The target was a phage protein from Idiomarina, possibly a single domain of it. Its binding site combined a short helix and the loop before it with neighbouring strands, where hydrophobic side chains lay among acidic and polar ones.

Target sequence: MDLLSAIEDRLGQIQVSGKALFKRIDQAVDASTILDATQVRADGAFVVPIEDGAQSNERTTGRYSQLIRERFGVLIACRSVNDALGSTVNRRLAEMKRAVRSAIAGYEPGEPYESIVFEQGQLFEFRKGGVLWIDEFSVEYIYEGQS

The starting design was a 63-residue minibinder: SYEFLTLEEYRELAREFEEAVKEKGEEEAIKELEEELAKYFPKGSILNRIFTYSIKRQYRRKQ

Modelled complex:
């Protein structure tokens, strides 16, 4: 199972009081899907690729060994349609962020990946329909060359 | 409704990226794309990186 699908499955396991926290969970790998998620039609979590590439090269001896880091985001859509003071959406967003970070930070998606690391979060606000938030995560593995 | 980046603006950036790749190569085109996206999302931000990657991925699939 690839990384983004593993994260998507992990997000689908998040429950609060025995109920799934997010109504919609999906991968958002192109702009139309990302921009559609920003409409905040439901409480949702969307796995978004950010970067896939090599870290600092450690090839100084002749044996090829490279630390590879992959970065992805979890875009959290927190719907709010009847919250005049904003207190409910703030509380619910905080709960969603905590749940996502608890589920994903330290999770081991399987070979070749090590444990996932939380990097940072950033507000991605819309005025209509709710609040959007993005958490960034990374995961590493060591690639060793042949021959 | 209010949006940071419209789909039409995204499509224009994607077209400009394709032209830039043909003219000056992918490496330079990526640098230009990141600067154009900086008008919407700060350079280095999660969102700038997301849309930069999305446009690169779309281009590579079309080739």
């Amino acid at each position: 199972m690839d990384l983004l699908s593993a994260i998507e499955d992990r997000l689908g396991q998040i429950q609060v009081s025995g109920k799934a926290l997010f109504k919609r969970i999906d991968q958002a790998v192109d702009a139309s899907t990302i921009l559609d998620a920003t409409q905040v039609r439901a409480d949702g979590a969307f796995v978004v690729p950010i970067e896939d590439g090599a870290q600092s090269n450690e090839r100084t001896t002749g044996r090829y060994s490279q630390l590879i880091r992959e970065r992805f985001g979890v875009l959290i859509a927190c719907r709010s349609v009847n919250d005049a003071l904003g207190s409910t959406v703030n509380r619910r967003l905080a709960e969603m962020k905590r749940a996502v970070r608890s589920a994903i930070a330290g999770y081991e998606p399987g070979e070749p990946y090590e444990s996932i690391v939380f990097e940072q979060g950033q507000l991605f606000e819309f005025r209509k329909g709710g609040v959007l938030w993005i958490d960034e995560f990374s995961v590493e593995y060591i690639y060793e060359g042949q021959s | 409704s209010y949006e940071f980046l419209t789909l039409e603006e995204y499509r224009e950036l994607a077209r400009e990226f394709e032209e830039a790749v043909k003219e000056k190569g992918e490496e330079e085109a990526i640098k230009e794309l990141e600067e154009e996206l900086a008008k919407y999302f700060p350079k280095g931000s999660i969102l700038n990186r997301i849309f930069t990657y999305s446009i690169k991925r779309q281009y590579r699939r079309k080739q």

All structures and binding outcomes here came from computation, and none was measured. Each variant was made from, and compared with, the best design up to that point, called the reference.

The first variant carried R57M in the binder's third helix, where the arginine rested against target V29. The mutation was predicted to impair binding and was dropped. No reliable bound structure emerged. Methionine retains a long nonpolar chain, so the arginine's charged end may have mattered on this acidic surface.

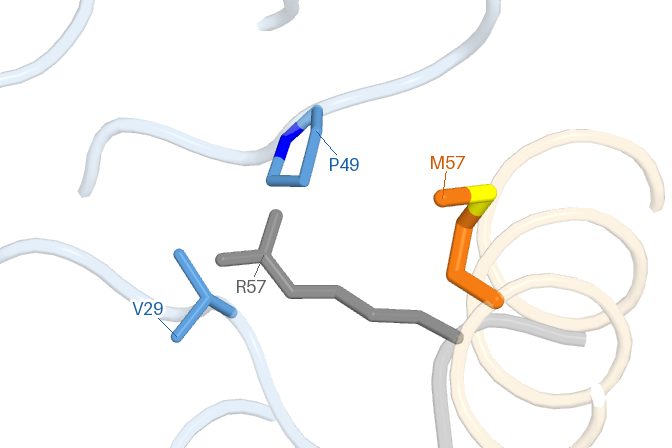
R57M near target V29 and P49, with the old side chain in gray, the new one in orange and target residues in blue. Each close-up shows one of several predicted models, with close polar atoms joined by dashes; the text follows the consensus of the predictions, so the two can differ.

R49N, Y53F and S54I were combined in the same helix. Binder R49 formed a salt bridge with target E136, Y53 lay against target P49 and I50, and S54 hydrogen-bonded to the backbone of target A31. Predicted binding was much weaker. The variant could not be placed with confidence. Lost polar contacts were a plausible cause, though no single mutation could be blamed.

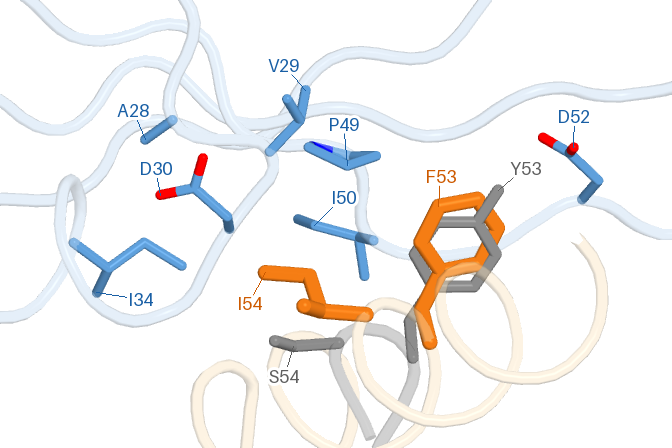
S54I and Y53F beside target V29, D30, I34, P49 and I50.

R49M was tested alone. Besides pairing with target E136, the arginine touched target I50 and sat near the like charge of target R71. This change was predicted to be harmful. The binding geometry was uncertain, but the result suggested that the salt bridge was worth more than any relief from repulsion.

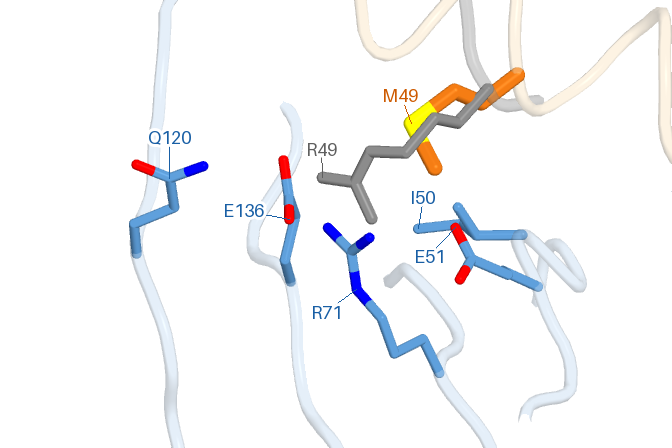
R49M among target I50, R71 and E136.

R61A shortened a side chain near the end of the third helix that had no persistent contact with the target. It was predicted to be harmless, and the reference stayed as it was. Alanine made no lasting contact either, consistent with a position outside the interface.

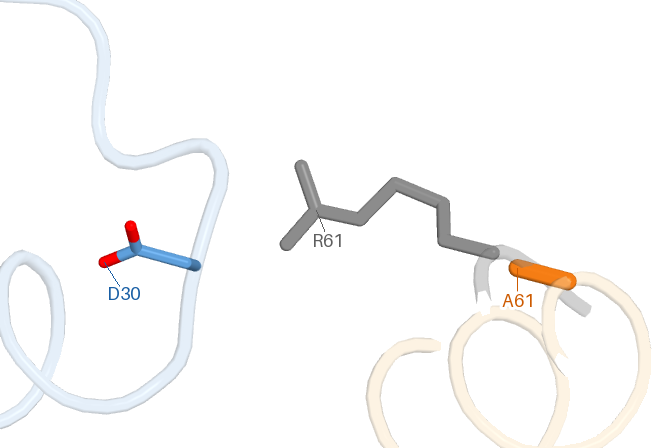
R61A shown with target D30.

The next variant carried R49H, Y53I and S54L, replacing the binder residues that paired with target E136, covered target P49 and I50, and bonded to the backbone of target A31. The set was predicted to be damaging. Without a dependable model of the complex, loss of the salt bridge and the serine hydroxyl remained only a likely explanation.

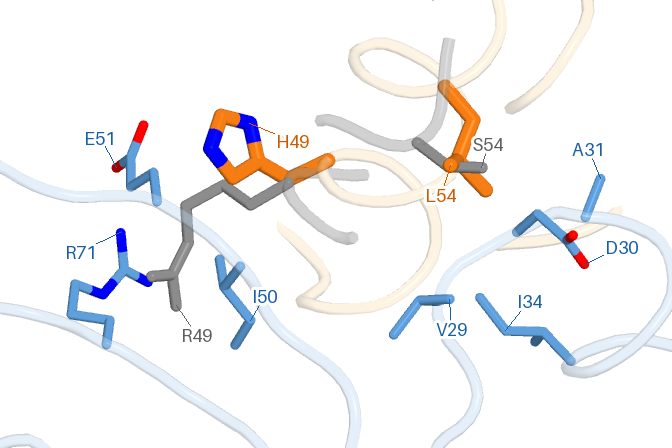
R49H and S54L near target A31, I34, I50 and R71.

Q58K put a positive charge on the third helix, where the glutamine had no steady partner. It was predicted to improve binding and entered the reference. The lysine only grazed target D30, while binder Y10 gained a hydrogen bond to that aspartate. Charge attraction may have helped settle this edge of the interface.

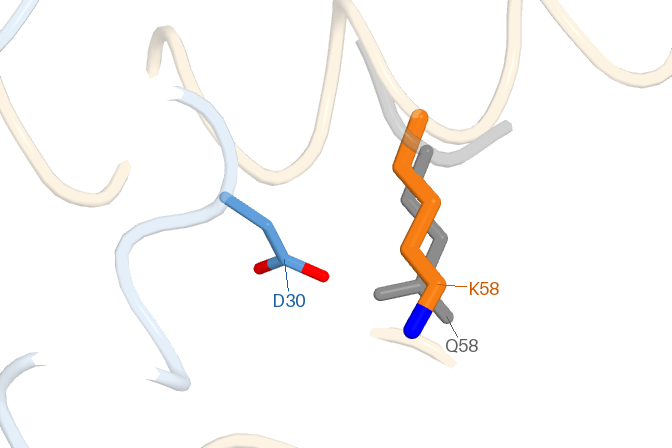
Q58K beside target D30.

In the first helix, Y10F removed the hydroxyl from a tyrosine that bonded to target D30 and leaned on target S32 and L35. Predicted binding was about the same, and tyrosine was retained. Phenylalanine kept the packing on the target helix, suggesting that the hydrogen bond contributed little.

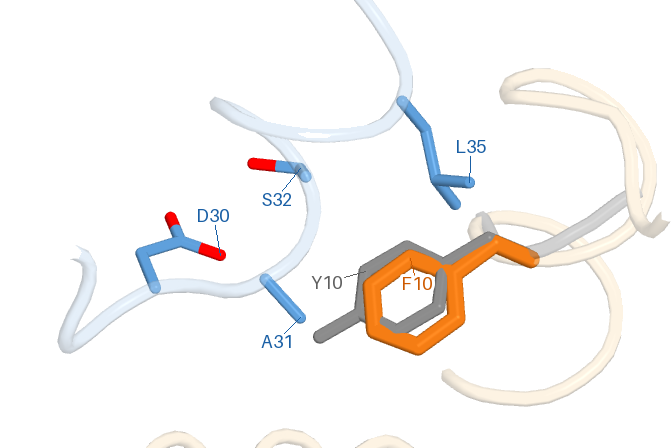
Y10F with target D30, A31, S32 and L35.

F4K, Y40P and I46T came together. Binder F4 touched target E125, Y40 in the second helix had no stable target contact, and I46 lay across target Q120, G121, Q122, I134 and E136. The combination was predicted to be very harmful. No trustworthy complex resulted. Proline may have disrupted the second helix, although its effect was not isolated.

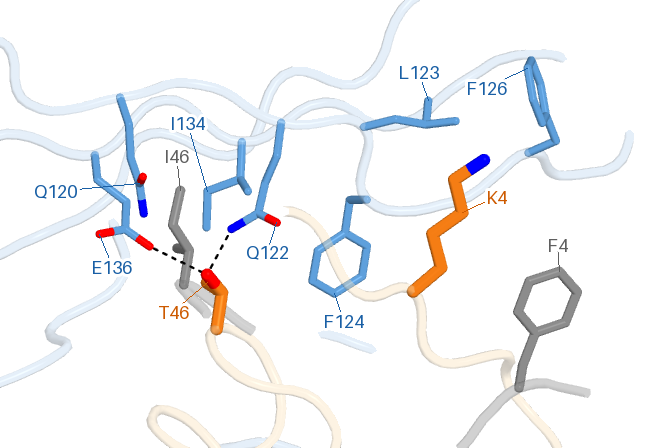
I46T and F4K near target Q120, Q122, F124, I134 and E136.

I46G, L47Q and S54P all fell in the third helix. Binder I46 rested on the target strands around Q122 and I134, L47 on target F124, and S54 on target A31. The variant was predicted to impair binding severely. Its placement was unresolved, but glycine and proline both destabilize helices, so it probably lost helical structure along with hydrophobic packing.

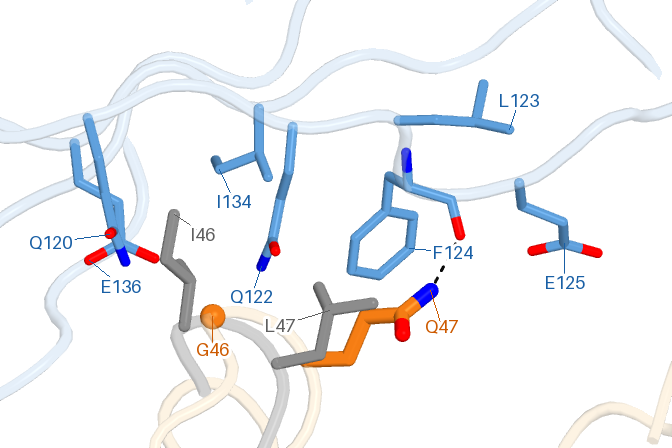
I46G and L47Q beside target Q122, F124 and I134.

F4K was then made by itself in the binder's N-terminal loop, where the phenylalanine lay against target E125. Predicted binding was stronger, and this variant became the reference. The lysine formed a salt bridge with that glutamate, probably suiting it better than an aromatic ring had. Binder F41 also gained contact with target F124, and binder L47 with target I134.

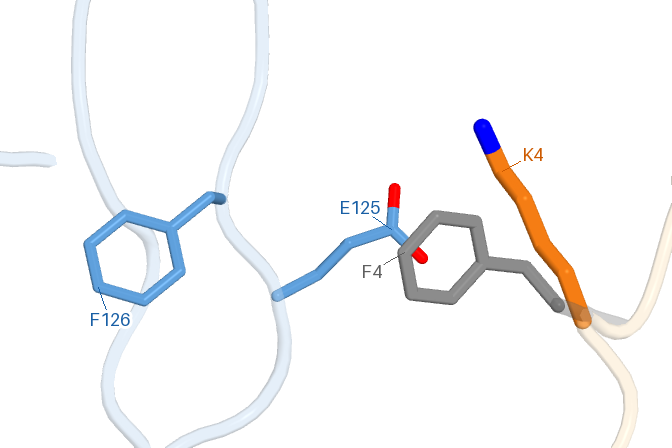
F4K next to target E125 and F126.

Another variant joined I46T, R49E and F51G. Binder I46 covered the strands around target Q122, R49 paired with target E136, and F51 nestled among target A31, L35 and F124. The changes were predicted to be highly damaging. No bound arrangement was convincing. An acid facing target E136 and the loss of a large hydrophobic ring were both plausible causes.

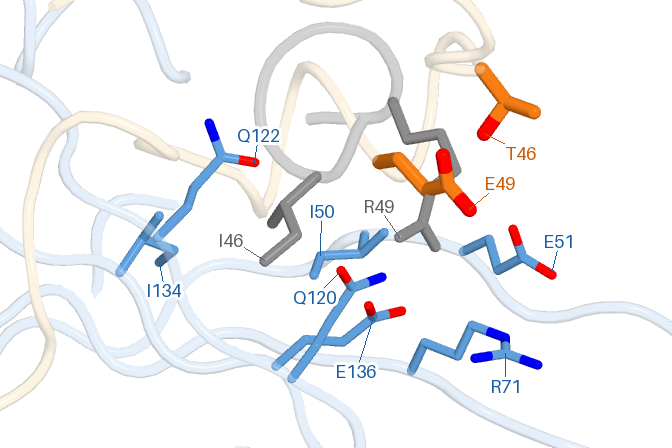
I46T and R49E, laid onto the earlier design's pose, near target I50, R71, Q122 and E136.

E34K, I46T and I50Y followed. Binder E34, in the second helix, had no regular target contact, I46 lay on the strands around target Q122, and binder I50 touched target V48, I50 and I134. Together the mutations were predicted to be advantageous, and all were carried forward. Binder T46 hydrogen-bonded to target Q120 and E136, while Y50 bonded to the backbone of target A28 and packed against target A31 and V48. Binder K34 still had no steady partner. New backbone hydrogen bonds also linked binder L47 to target Q122 and binder S54 to target V29. Better anchoring to the target loop may have explained the gain.

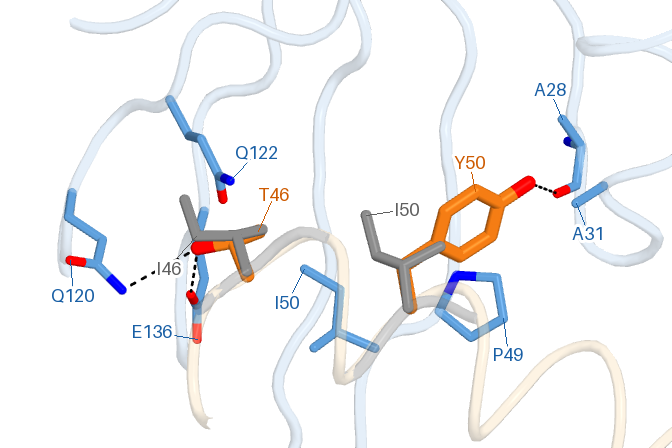
I46T and I50Y with target A28, A31, Q120, Q122 and E136.

S45M altered the loop just before the third helix, where the serine only brushed target Q122. Predicted binding became far weaker. Methionine touched that glutamine just as lightly, but binder T46 and L47 lost their backbone hydrogen bonds to it. Serine often caps the start of a helix, and here it may have held the neighbouring backbone in position.

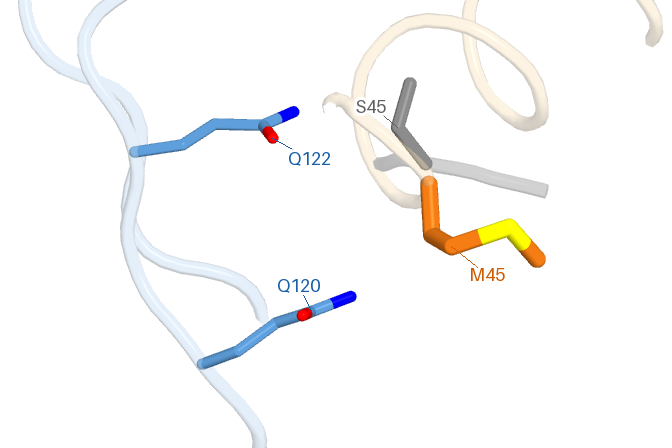
S45M near target Q120 and Q122.

T46I restored isoleucine where the threonine hydrogen-bonded to target Q120 and E136. The reversal was predicted to be tolerated, with no clear gain, so threonine stayed. Isoleucine packed against those residues and kept the backbone bond to target Q122. This suggested that the earlier gain came from I50Y or E34K, with the tyrosine more likely given its contacts.

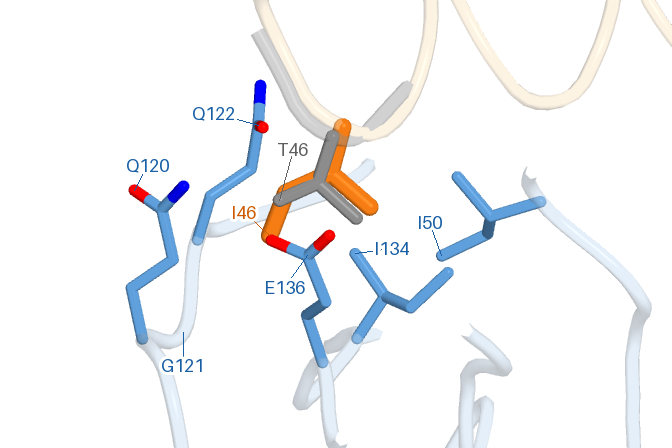
T46I among target Q120, G121, Q122, I134 and E136.

F51W enlarged the third-helix ring that sat among target A31, L35 and F124. It was predicted to impair binding greatly. Tryptophan reached the same residues, and binder Y50 gained contact with target I50. However, binder L5 lost target L35, and binder Y10 lost its bond to target D30 and its packing on target S32. The extra bulk may have pushed the binder's N-terminal region off the target helix.

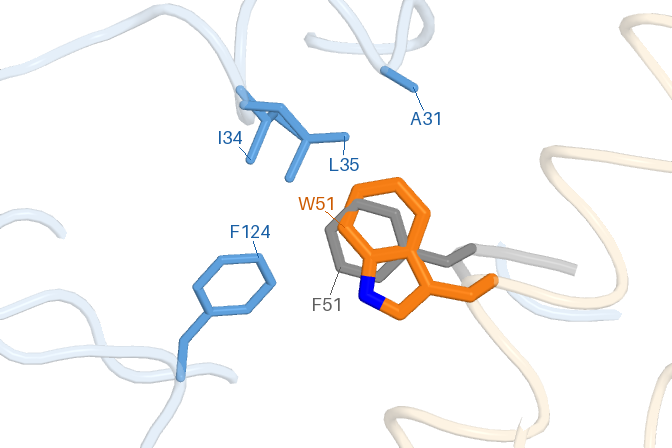
F51W with target A31, I34, L35 and F124.

S54R replaced a small third-helix residue that hydrogen-bonded to the backbone of target V29 and A31. The mutation was predicted to be harmful and was not kept. Arginine touched target A31 but made neither bond. Although binder S45 and Y50 gained contacts, binder Y10 lost its hold on target D30 and S32, and binder R49 no longer packed against target I50. The space beside the target loop probably suited only a short side chain.

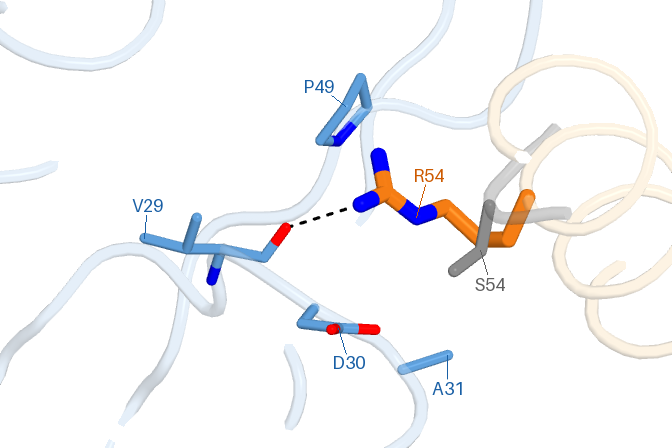
S54R beside target V29, D30, A31 and P49.

The best design overall carried F4K, E34K, I46T, I50Y and Q58K. Its predicted binding was much stronger than that of the start, and its interface was modelled with confidence.

Final sequence: SYEKLTLEEYRELAREFEEAVKEKGEEEAIKELKEELAKYFPKGSTLNRYFTYSIKRKYRRKQ

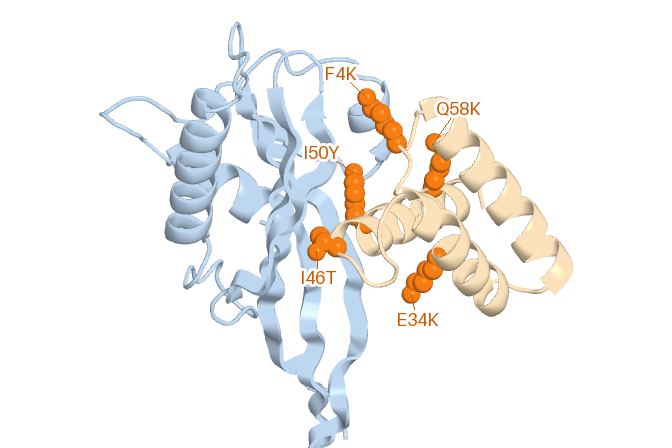
The whole final complex, with the target in pale blue, the binder in pale orange and side chains that differ from the start as orange spheres.

The predictions favored a binder whose third helix carried most of the interface. Its hydrophobic centre used binder L47 and F51 against target F124 and nearby nonpolar residues, with phenylalanine preferred over tryptophan at 51. Binder Y50 and a small polar S54 met the backbone of the target loop, and Y53 covered the strand around target P49. Arginine was favored over methionine at binder positions 49 and 57. At the edges, lysines at binder positions 4 and 58 complemented target E125 and D30, the latter through a salt bridge in the final model. Binder position 46 accepted threonine or isoleucine, and position 10 tyrosine or phenylalanine. The predictions argued against added bulk at binder positions 45, 51 and 54, against removing the positive charge facing target E136 and, from combined mutations only, against glycine or proline within the helices.